Antibody Fv mutants against a bacterial heavy-metal-associated domain protein

Target: MQTLELKIDGMTCGGCVNSVSRVLKAQAGVDDAQVELGRAVIRFDPAVTDAGKLRAAVEDAGYAVI

Starting Fv: VH: EVQLVQSGAEVKKPGESLKISCKGSGYSFTNFNRGWVRQMPGKGLEWMGIIFLYSSRIRYSPSFQGQVTISADKSITTAYLQWSSLKASDTAMYYCARLALFDPNSYWGQGTLVTVSS VL: DIVMTQTPLSSPVTLGQPASISCRSSQSLVSSNGLISLSWLQQRPGQPPRLLIYDISDRASGVPDRFSGSGAGTDFTLKISRVEAEDVGVYYCMQQNPKTATFGGGTKVEIK

This is the structural model for those sequences.
């Protein structure tokens, strides 16, 4: 298991936190995701996924990953 | 206040090139995605594609792949939609939007009317 | 691609009466990994679209509670409990997943 921290732009409301959380928790290999305005901390299995895929998932949900 | 502001209406002839813009403004809105939607006169909405301003990743709808070019200039928070050679069938209203899954907010530009006629 | 089919194409309604708009998807939206959003957009005459409902039944910011969404699987409904003059326009369902979006053909709501 590895830990990734993402800084996220475009999260202007509580619904945005829920959106990012749902997307990250749905990714294969993600054990846990702690999301707050502007930030996510993700615990994941590097044999299943990677930082690039997790960043792309957040972008695909509608937010910028800094 | 968050806004998407599109470039003004265009009147063009077939075969001409065109690049229209979608600029984001507002202090919390600098690096969002920009989706493009076509609305032909009297018709519904059609998804064209999306660009992610920070990463510069682009996804096209299959119907529009190779027909248009989507690009962006992150430094001025602006996305572009571009044709190398316009056709009369490109006559439409073009909207840009910032889209998010499961989010109570969406942001739409005012639209850019493109008229292509001889 | 998921095809979204709306009915009716036009819905003339008396002021103060309800309206109901149907949207059907070509594939179940439930069988995905939970990352498909079913949304409803409103486009008033001469205006860009705006979000009314996201995630099937959740109202977007600033949308009055006379708008409600429901549905599951392949069948989804937007209801307006009492149509007001400002509700005139075209309504679109939209499915959105992480990679793409598709729209229904639209339903025109007008006052008769």

The site comprised two helical stretches of the target, C16 to A26 and A56 to A61, plus loop residues D9, G10, T12, C13, Q27 and G62 to I66. At the start, CDR-H2 faced the acidic pair E59 and D60, CDR-H3 reached S19, R22 and the region around G62, and VL met R22, V23, A26 and D60.

Binder residues are marked VH or VL, and unmarked residues are the target's. Numbering is sequential along each chain. All structures and binding outcomes were computed, not measured.

1. VH N31→V changed a CDR-H1 residue that only grazed D9 and A64. The mutant ranked about level with the starting design, which remained the parent. Valine made no lasting target contact, suggesting that this edge position contributed little.

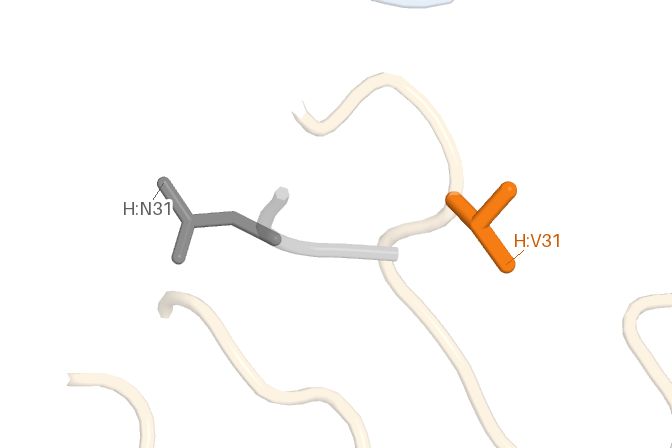
VH N31→V, with the old binder overlaid on the new pose, the old side chain gray and the new one orange; target residues, blue in close-ups, were too distant to draw. These views use one predicted model apiece and draw its polar contacts as dashes; some don't hold up in repeat predictions, and the text doesn't count them.

2. VL D55→Y replaced the CDR-L2 aspartate that formed a salt bridge with R22. Predicted affinity was lower, and the change was dropped. The tyrosine could not be placed reliably, but losing the negative charge opposite the arginine was the likely cost.

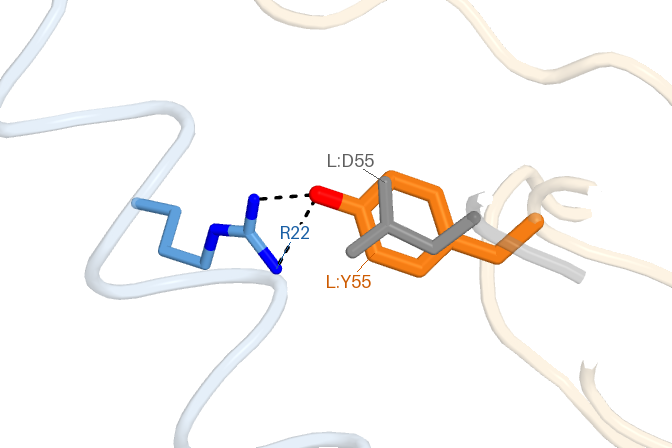
VL D55→Y with target R22.

3. VH F32→L replaced a CDR-H1 ring that lay against G10. This mutant was a better predicted binder and became the parent. Leucine kept the G10 contact and also reached Y63, so its branched side chain may have fitted between the two target loops more easily than the flat ring.

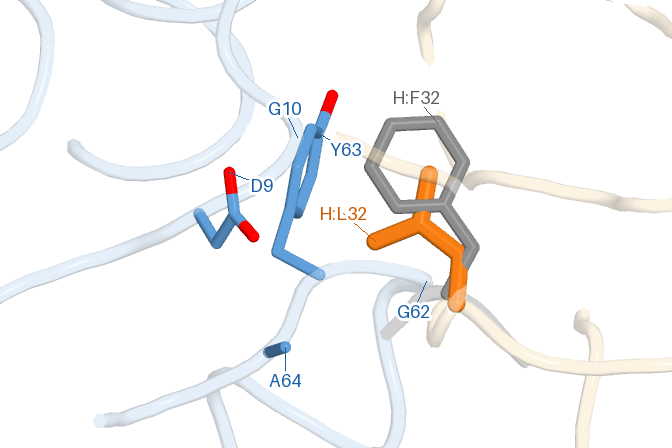
VH F32→L with target D9, G10, G62, Y63 and A64.

4. VH F29→S removed a CDR-H1 phenylalanine that had no persistent contact with the target. It ranked better and was carried forward. Serine had no persistent contact either. Elsewhere, the VL G34 backbone gained a hydrogen bond to R22, while the VH L101 backbone lost one to S19. The contacts offered no clear explanation, though an indirect effect on loop shape was possible.

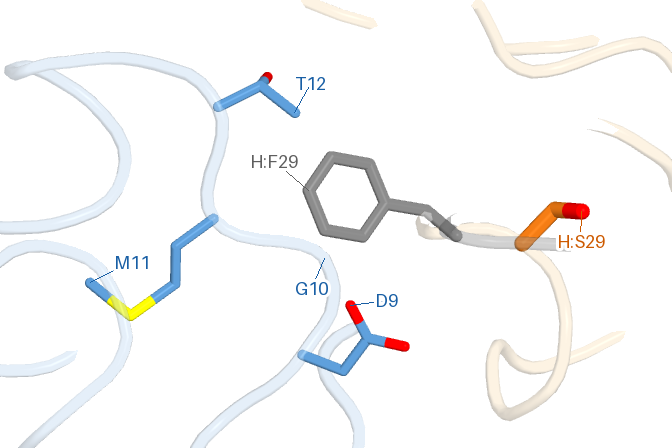
VH F29→S with target D9, G10, M11 and T12.

5. VH R98→K changed the arginine at the base of CDR-H3, which hydrogen-bonded to the G62 backbone. Predicted affinity was far lower, and the parent was kept. Lysine preserved that bond, but VH L32 lost Y63 and VL G34 lost its bond to R22. Positive charge alone was apparently insufficient; arginine's broad guanidinium group may also have supported the surrounding loops.

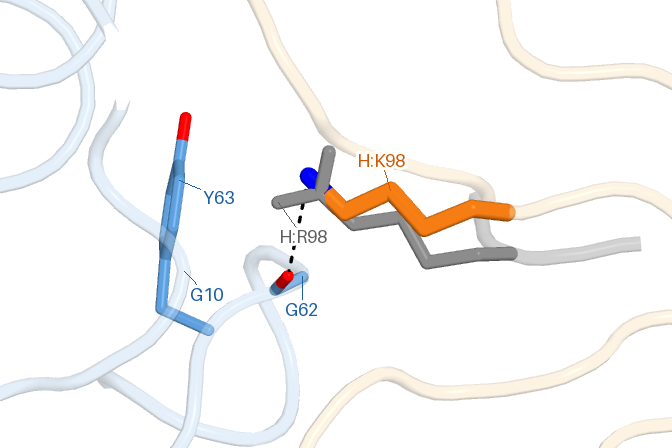
VH R98→K with target G10, G62 and Y63.

6. VH S28→R + VH F52→Y + VL N33→K altered three loops. VH F52 had rested against E59 and D60, while VH S28 brushed D9 and VL N33 brushed A26. The combination ranked better and became the parent. VH Y52 kept the ring's packing and added a hydrogen bond to D60, and VH L32 gained contact with A64. VH R28 made no stable contact, and VL K33 still only brushed A26. A hydroxyl donating to a carboxylate was a plausible benefit, but none of the changes was tested alone.

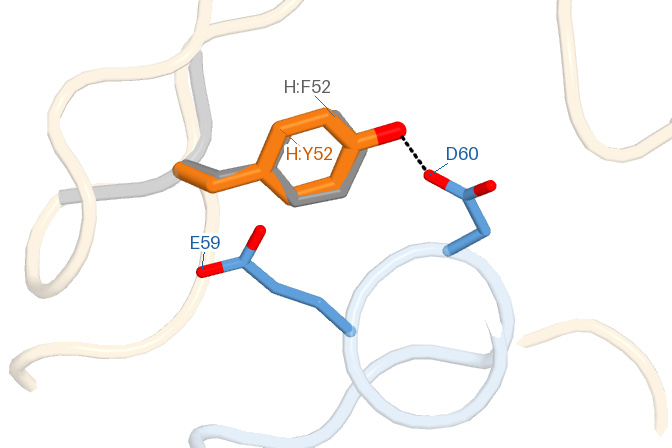
VH F52→Y with target E59 and D60.

7. VH D103→W replaced the CDR-H3 aspartate that hydrogen-bonded to Y63. The result was a much poorer predicted binder and was discarded. Tryptophan lay against C16, and some packing appeared elsewhere, but the Y63 bond was gone. So were the bonds from VH Y52 to D60 and VH N105 to T12, and the contact of VH F102 with V23. The bulky indole probably shifted the interface at the expense of its polar pairings.

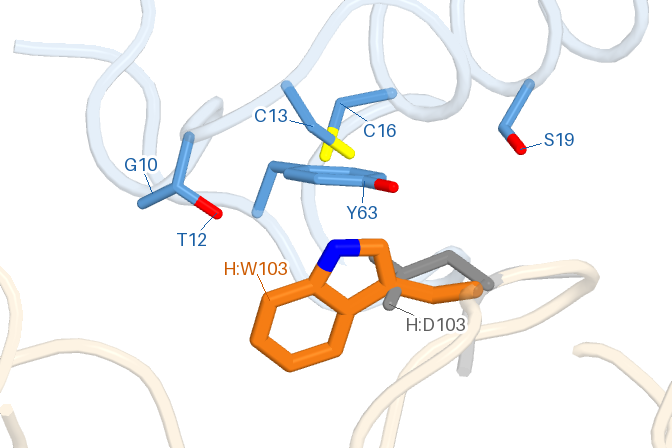
VH D103→W with target G10, T12, C13, C16, S19 and Y63.

8. VH L32→Y + VH Y52→N + VH N105→P changed each heavy-chain CDR. The leucine had touched G10, Y63 and A64, the tyrosine had engaged E59 and D60, and the asparagine had bonded to T12. The mutant ranked far worse and was not kept. VH Y32 added hydrogen bonds to D9 and G62, VH N52 bonded to the E59 and Y63 backbone, and VH P105 had no lasting contact. The bonds from VH S55 to E59, VH R98 to G62 and VH L101 to A61 disappeared. The new contacts apparently failed to compensate, though no single change could be blamed.

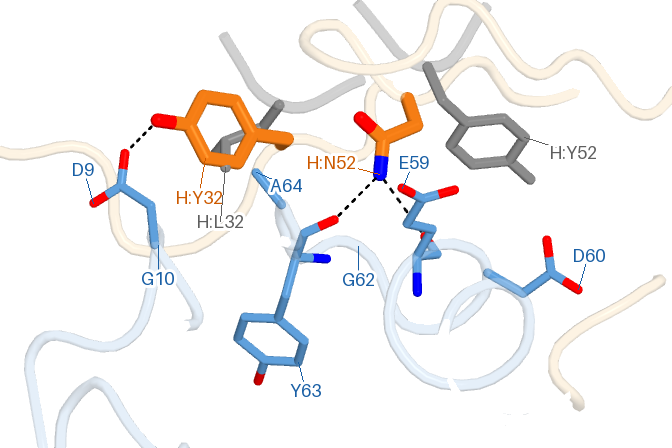
VH L32→Y + VH Y52→N with target D9, G10, E59, D60, G62, Y63 and A64.

9. VH A100→H + VH L101→D + VH F102→E made a hydrophobic run of CDR-H3 polar. The alanine had skimmed A61 and G62, the leucine had met A61 through packing and a backbone hydrogen bond, and the phenylalanine had covered S19, R22 and V23. Predicted affinity fell sharply, so the parent stood. VH H100 bonded to the G10 backbone, VH D101 retained the A61 contacts, and VH E102 formed a salt bridge with R22 but no longer reached V23. The bonds from VH R98 to G62 and VH D103 to Y63 were lost. Burying new charges on a partly nonpolar surface may have cost more than the salt bridge returned.

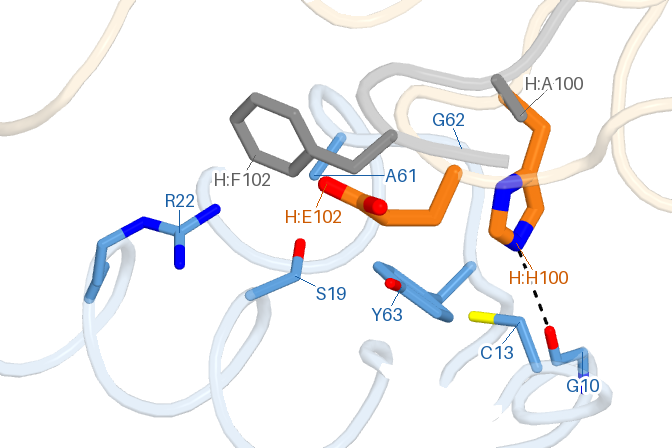
VH F102→E + VH A100→H, with the old binder overlaid on the new pose, beside target G10, C13, S19, R22, A61, G62 and Y63.

10. VL K33→F changed a CDR-L1 lysine in glancing contact with A26. This mutant ranked far worse, and lysine stayed. Phenylalanine touched A26 just as lightly, while VH N105 lost its bond to T12 and the VH S55 backbone gained one to E59. These small shifts did not account for so large a drop.

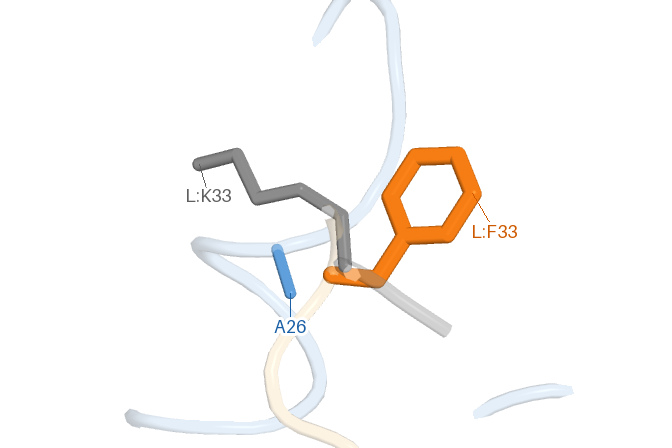
VL K33→F with target A26.

11. VH S29→Y put a ring where serine had lightly touched D9. Predicted affinity was essentially unchanged, and serine was retained. Tyrosine settled against D9, G10 and T12, so extra packing on this loop seemed to be worth little. Its tolerance also argued against size alone explaining the earlier gain from removing phenylalanine.

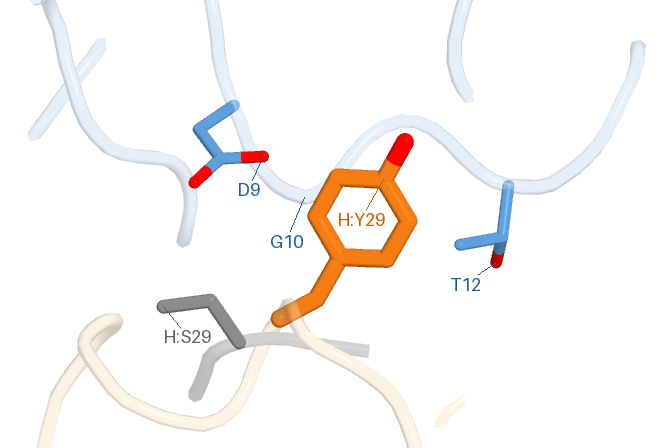
VH S29→Y with target D9, G10 and T12.

12. VH S55→E replaced the CDR-H2 serine that hydrogen-bonded to E59. It gave a far poorer predicted binder and was dropped. The new glutamate sat against E59, bringing like charges together, and VH Y52 lost its bond to D60. Repulsion at the acidic patch probably outweighed the hydrogen bonds that CDR-H3 gained to G10 and S19.

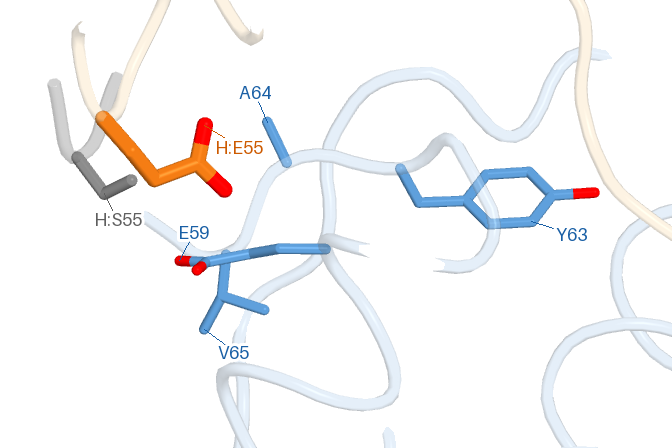
VH S55→E with target E59, Y63, A64 and V65.

13. VH L32→F + VL L29→V + VL D58→N restored phenylalanine where leucine had contacted G10, Y63 and A64, and altered two VL residues with no regular target contact. The mutant ranked far below the parent and was set aside. None of the new residues engaged the target consistently, and VH F102 lost V23. This agreed with the earlier preference for VH L32, although the VL changes could also have contributed.

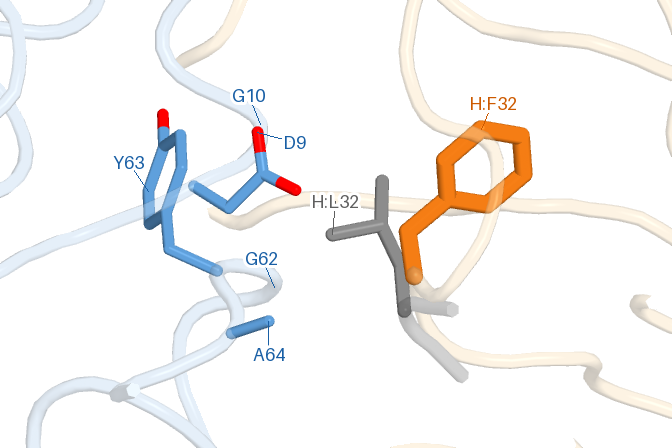
VH L32→F with target D9, G10, G62, Y63 and A64.

14. VH S29→H + VH N31→Y + VH Y54→K replaced two residues that grazed D9 and A64, respectively, and a tyrosine lying on V65 and I66. The ranking hardly moved, and the parent was kept. VH H29 packed along D9, G10 and T12 and hydrogen-bonded to D9 and the G10 backbone. VH Y31 and VH K54 made only faint contacts, and VH L32 lost A64. Gains and losses may have cancelled, or each may have mattered little.

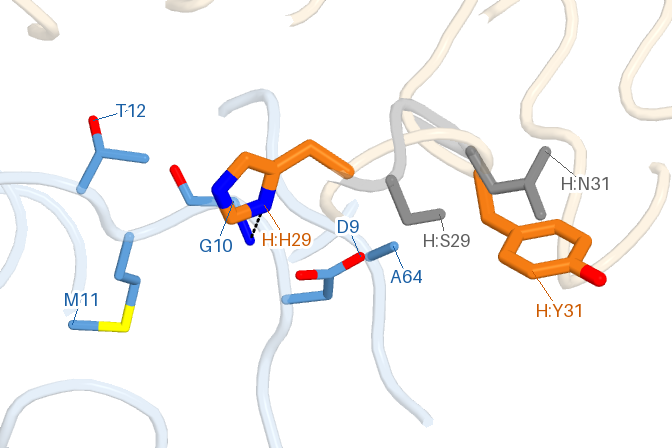
VH S29→H + VH N31→Y with target D9, G10, M11, T12 and A64.

15. VL L35→G removed the CDR-L1 side chain that rested on V23 and A26. Predicted affinity was lower, so leucine remained. Glycine made no lasting contact, and VH L32 lost A64. The likely cost was uncovering a small hydrophobic patch on the helix, perhaps along with added loop flexibility.

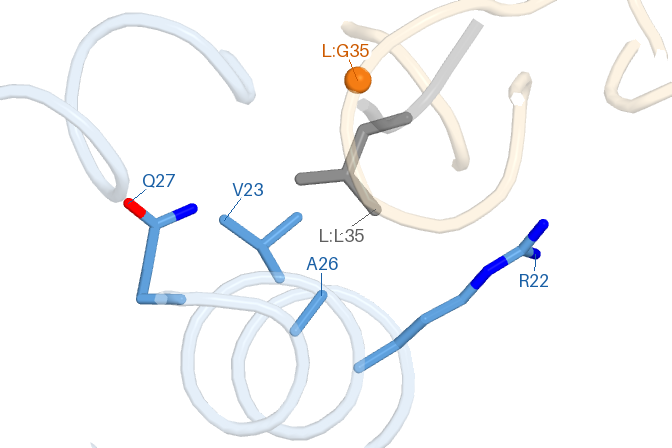
VL L35→G with target R22, V23, A26 and Q27.

16. VH F102→N exchanged the CDR-H3 ring covering S19, R22 and V23 for a small amide. The mutant was a much poorer predicted binder and was not carried forward. Asparagine merely skimmed G15, S19 and R22, although VH A100 gained packing against G62. This single change suggested that the helix face needed broad nonpolar cover, consistent with the mutant containing VH E102.

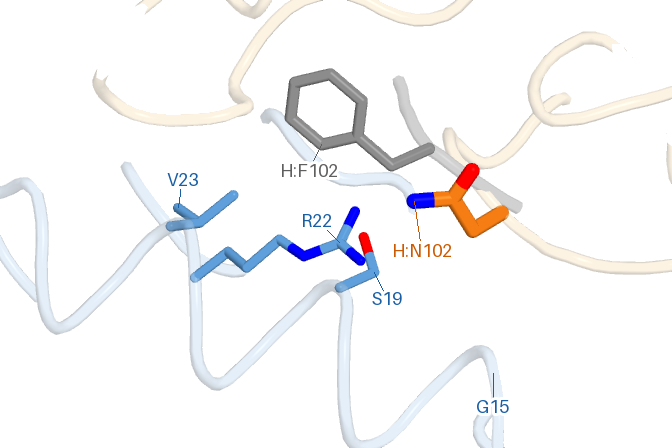
VH F102→N with target G15, S19, R22 and V23.

The best design was mutant 6, which carried VH S28→R + VH F29→S + VH F32→L + VH F52→Y + VL N33→K. It ranked far better than the start, and its interface was predicted with moderate confidence.

Final Fv: VH: EVQLVQSGAEVKKPGESLKISCKGSGYRSTNLNRGWVRQMPGKGLEWMGIIYLYSSRIRYSPSFQGQVTISADKSITTAYLQWSSLKASDTAMYYCARLALFDPNSYWGQGTLVTVSS VL: DIVMTQTPLSSPVTLGQPASISCRSSQSLVSSKGLISLSWLQQRPGQPPRLLIYDISDRASGVPDRFSGSGAGTDFTLKISRVEAEDVGVYYCMQQNPKTATFGGGTKVEIK

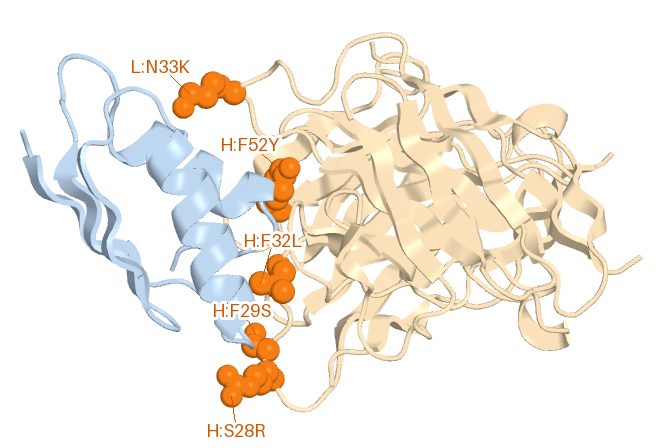
The final complex, with the target pale blue, the binder pale orange and side chains that differ from the start shown as orange spheres.

Overall, the predictions favored hydrophobic cover on the S19 to A26 helix face, from an aromatic ring at VH 102 and leucine at VL 35, with aspartate at VL 55 to pair with R22. At E59 and D60 they favored hydrogen-bond donors, VH S55 and probably VH Y52, beside the salt bridges of VH R57 and VH R59, which were never varied. Around G62 and Y63 they preferred leucine at VH 32, arginine at VH 98 and aspartate at VH 103. Serine over phenylalanine at VH 29, and lysine over phenylalanine at VL 33, were preferences that the contacts left unexplained.

The predictions argued against an acid beside E59, small or polar replacements for the hydrophobic residues on the helix, lysine at VH 98, and large rings in place of VH D103 or VL D55. Extra contacts from VH 29 to the D9 to T12 loop brought no evident gain, and new contacts elsewhere often failed to make up for lost ones.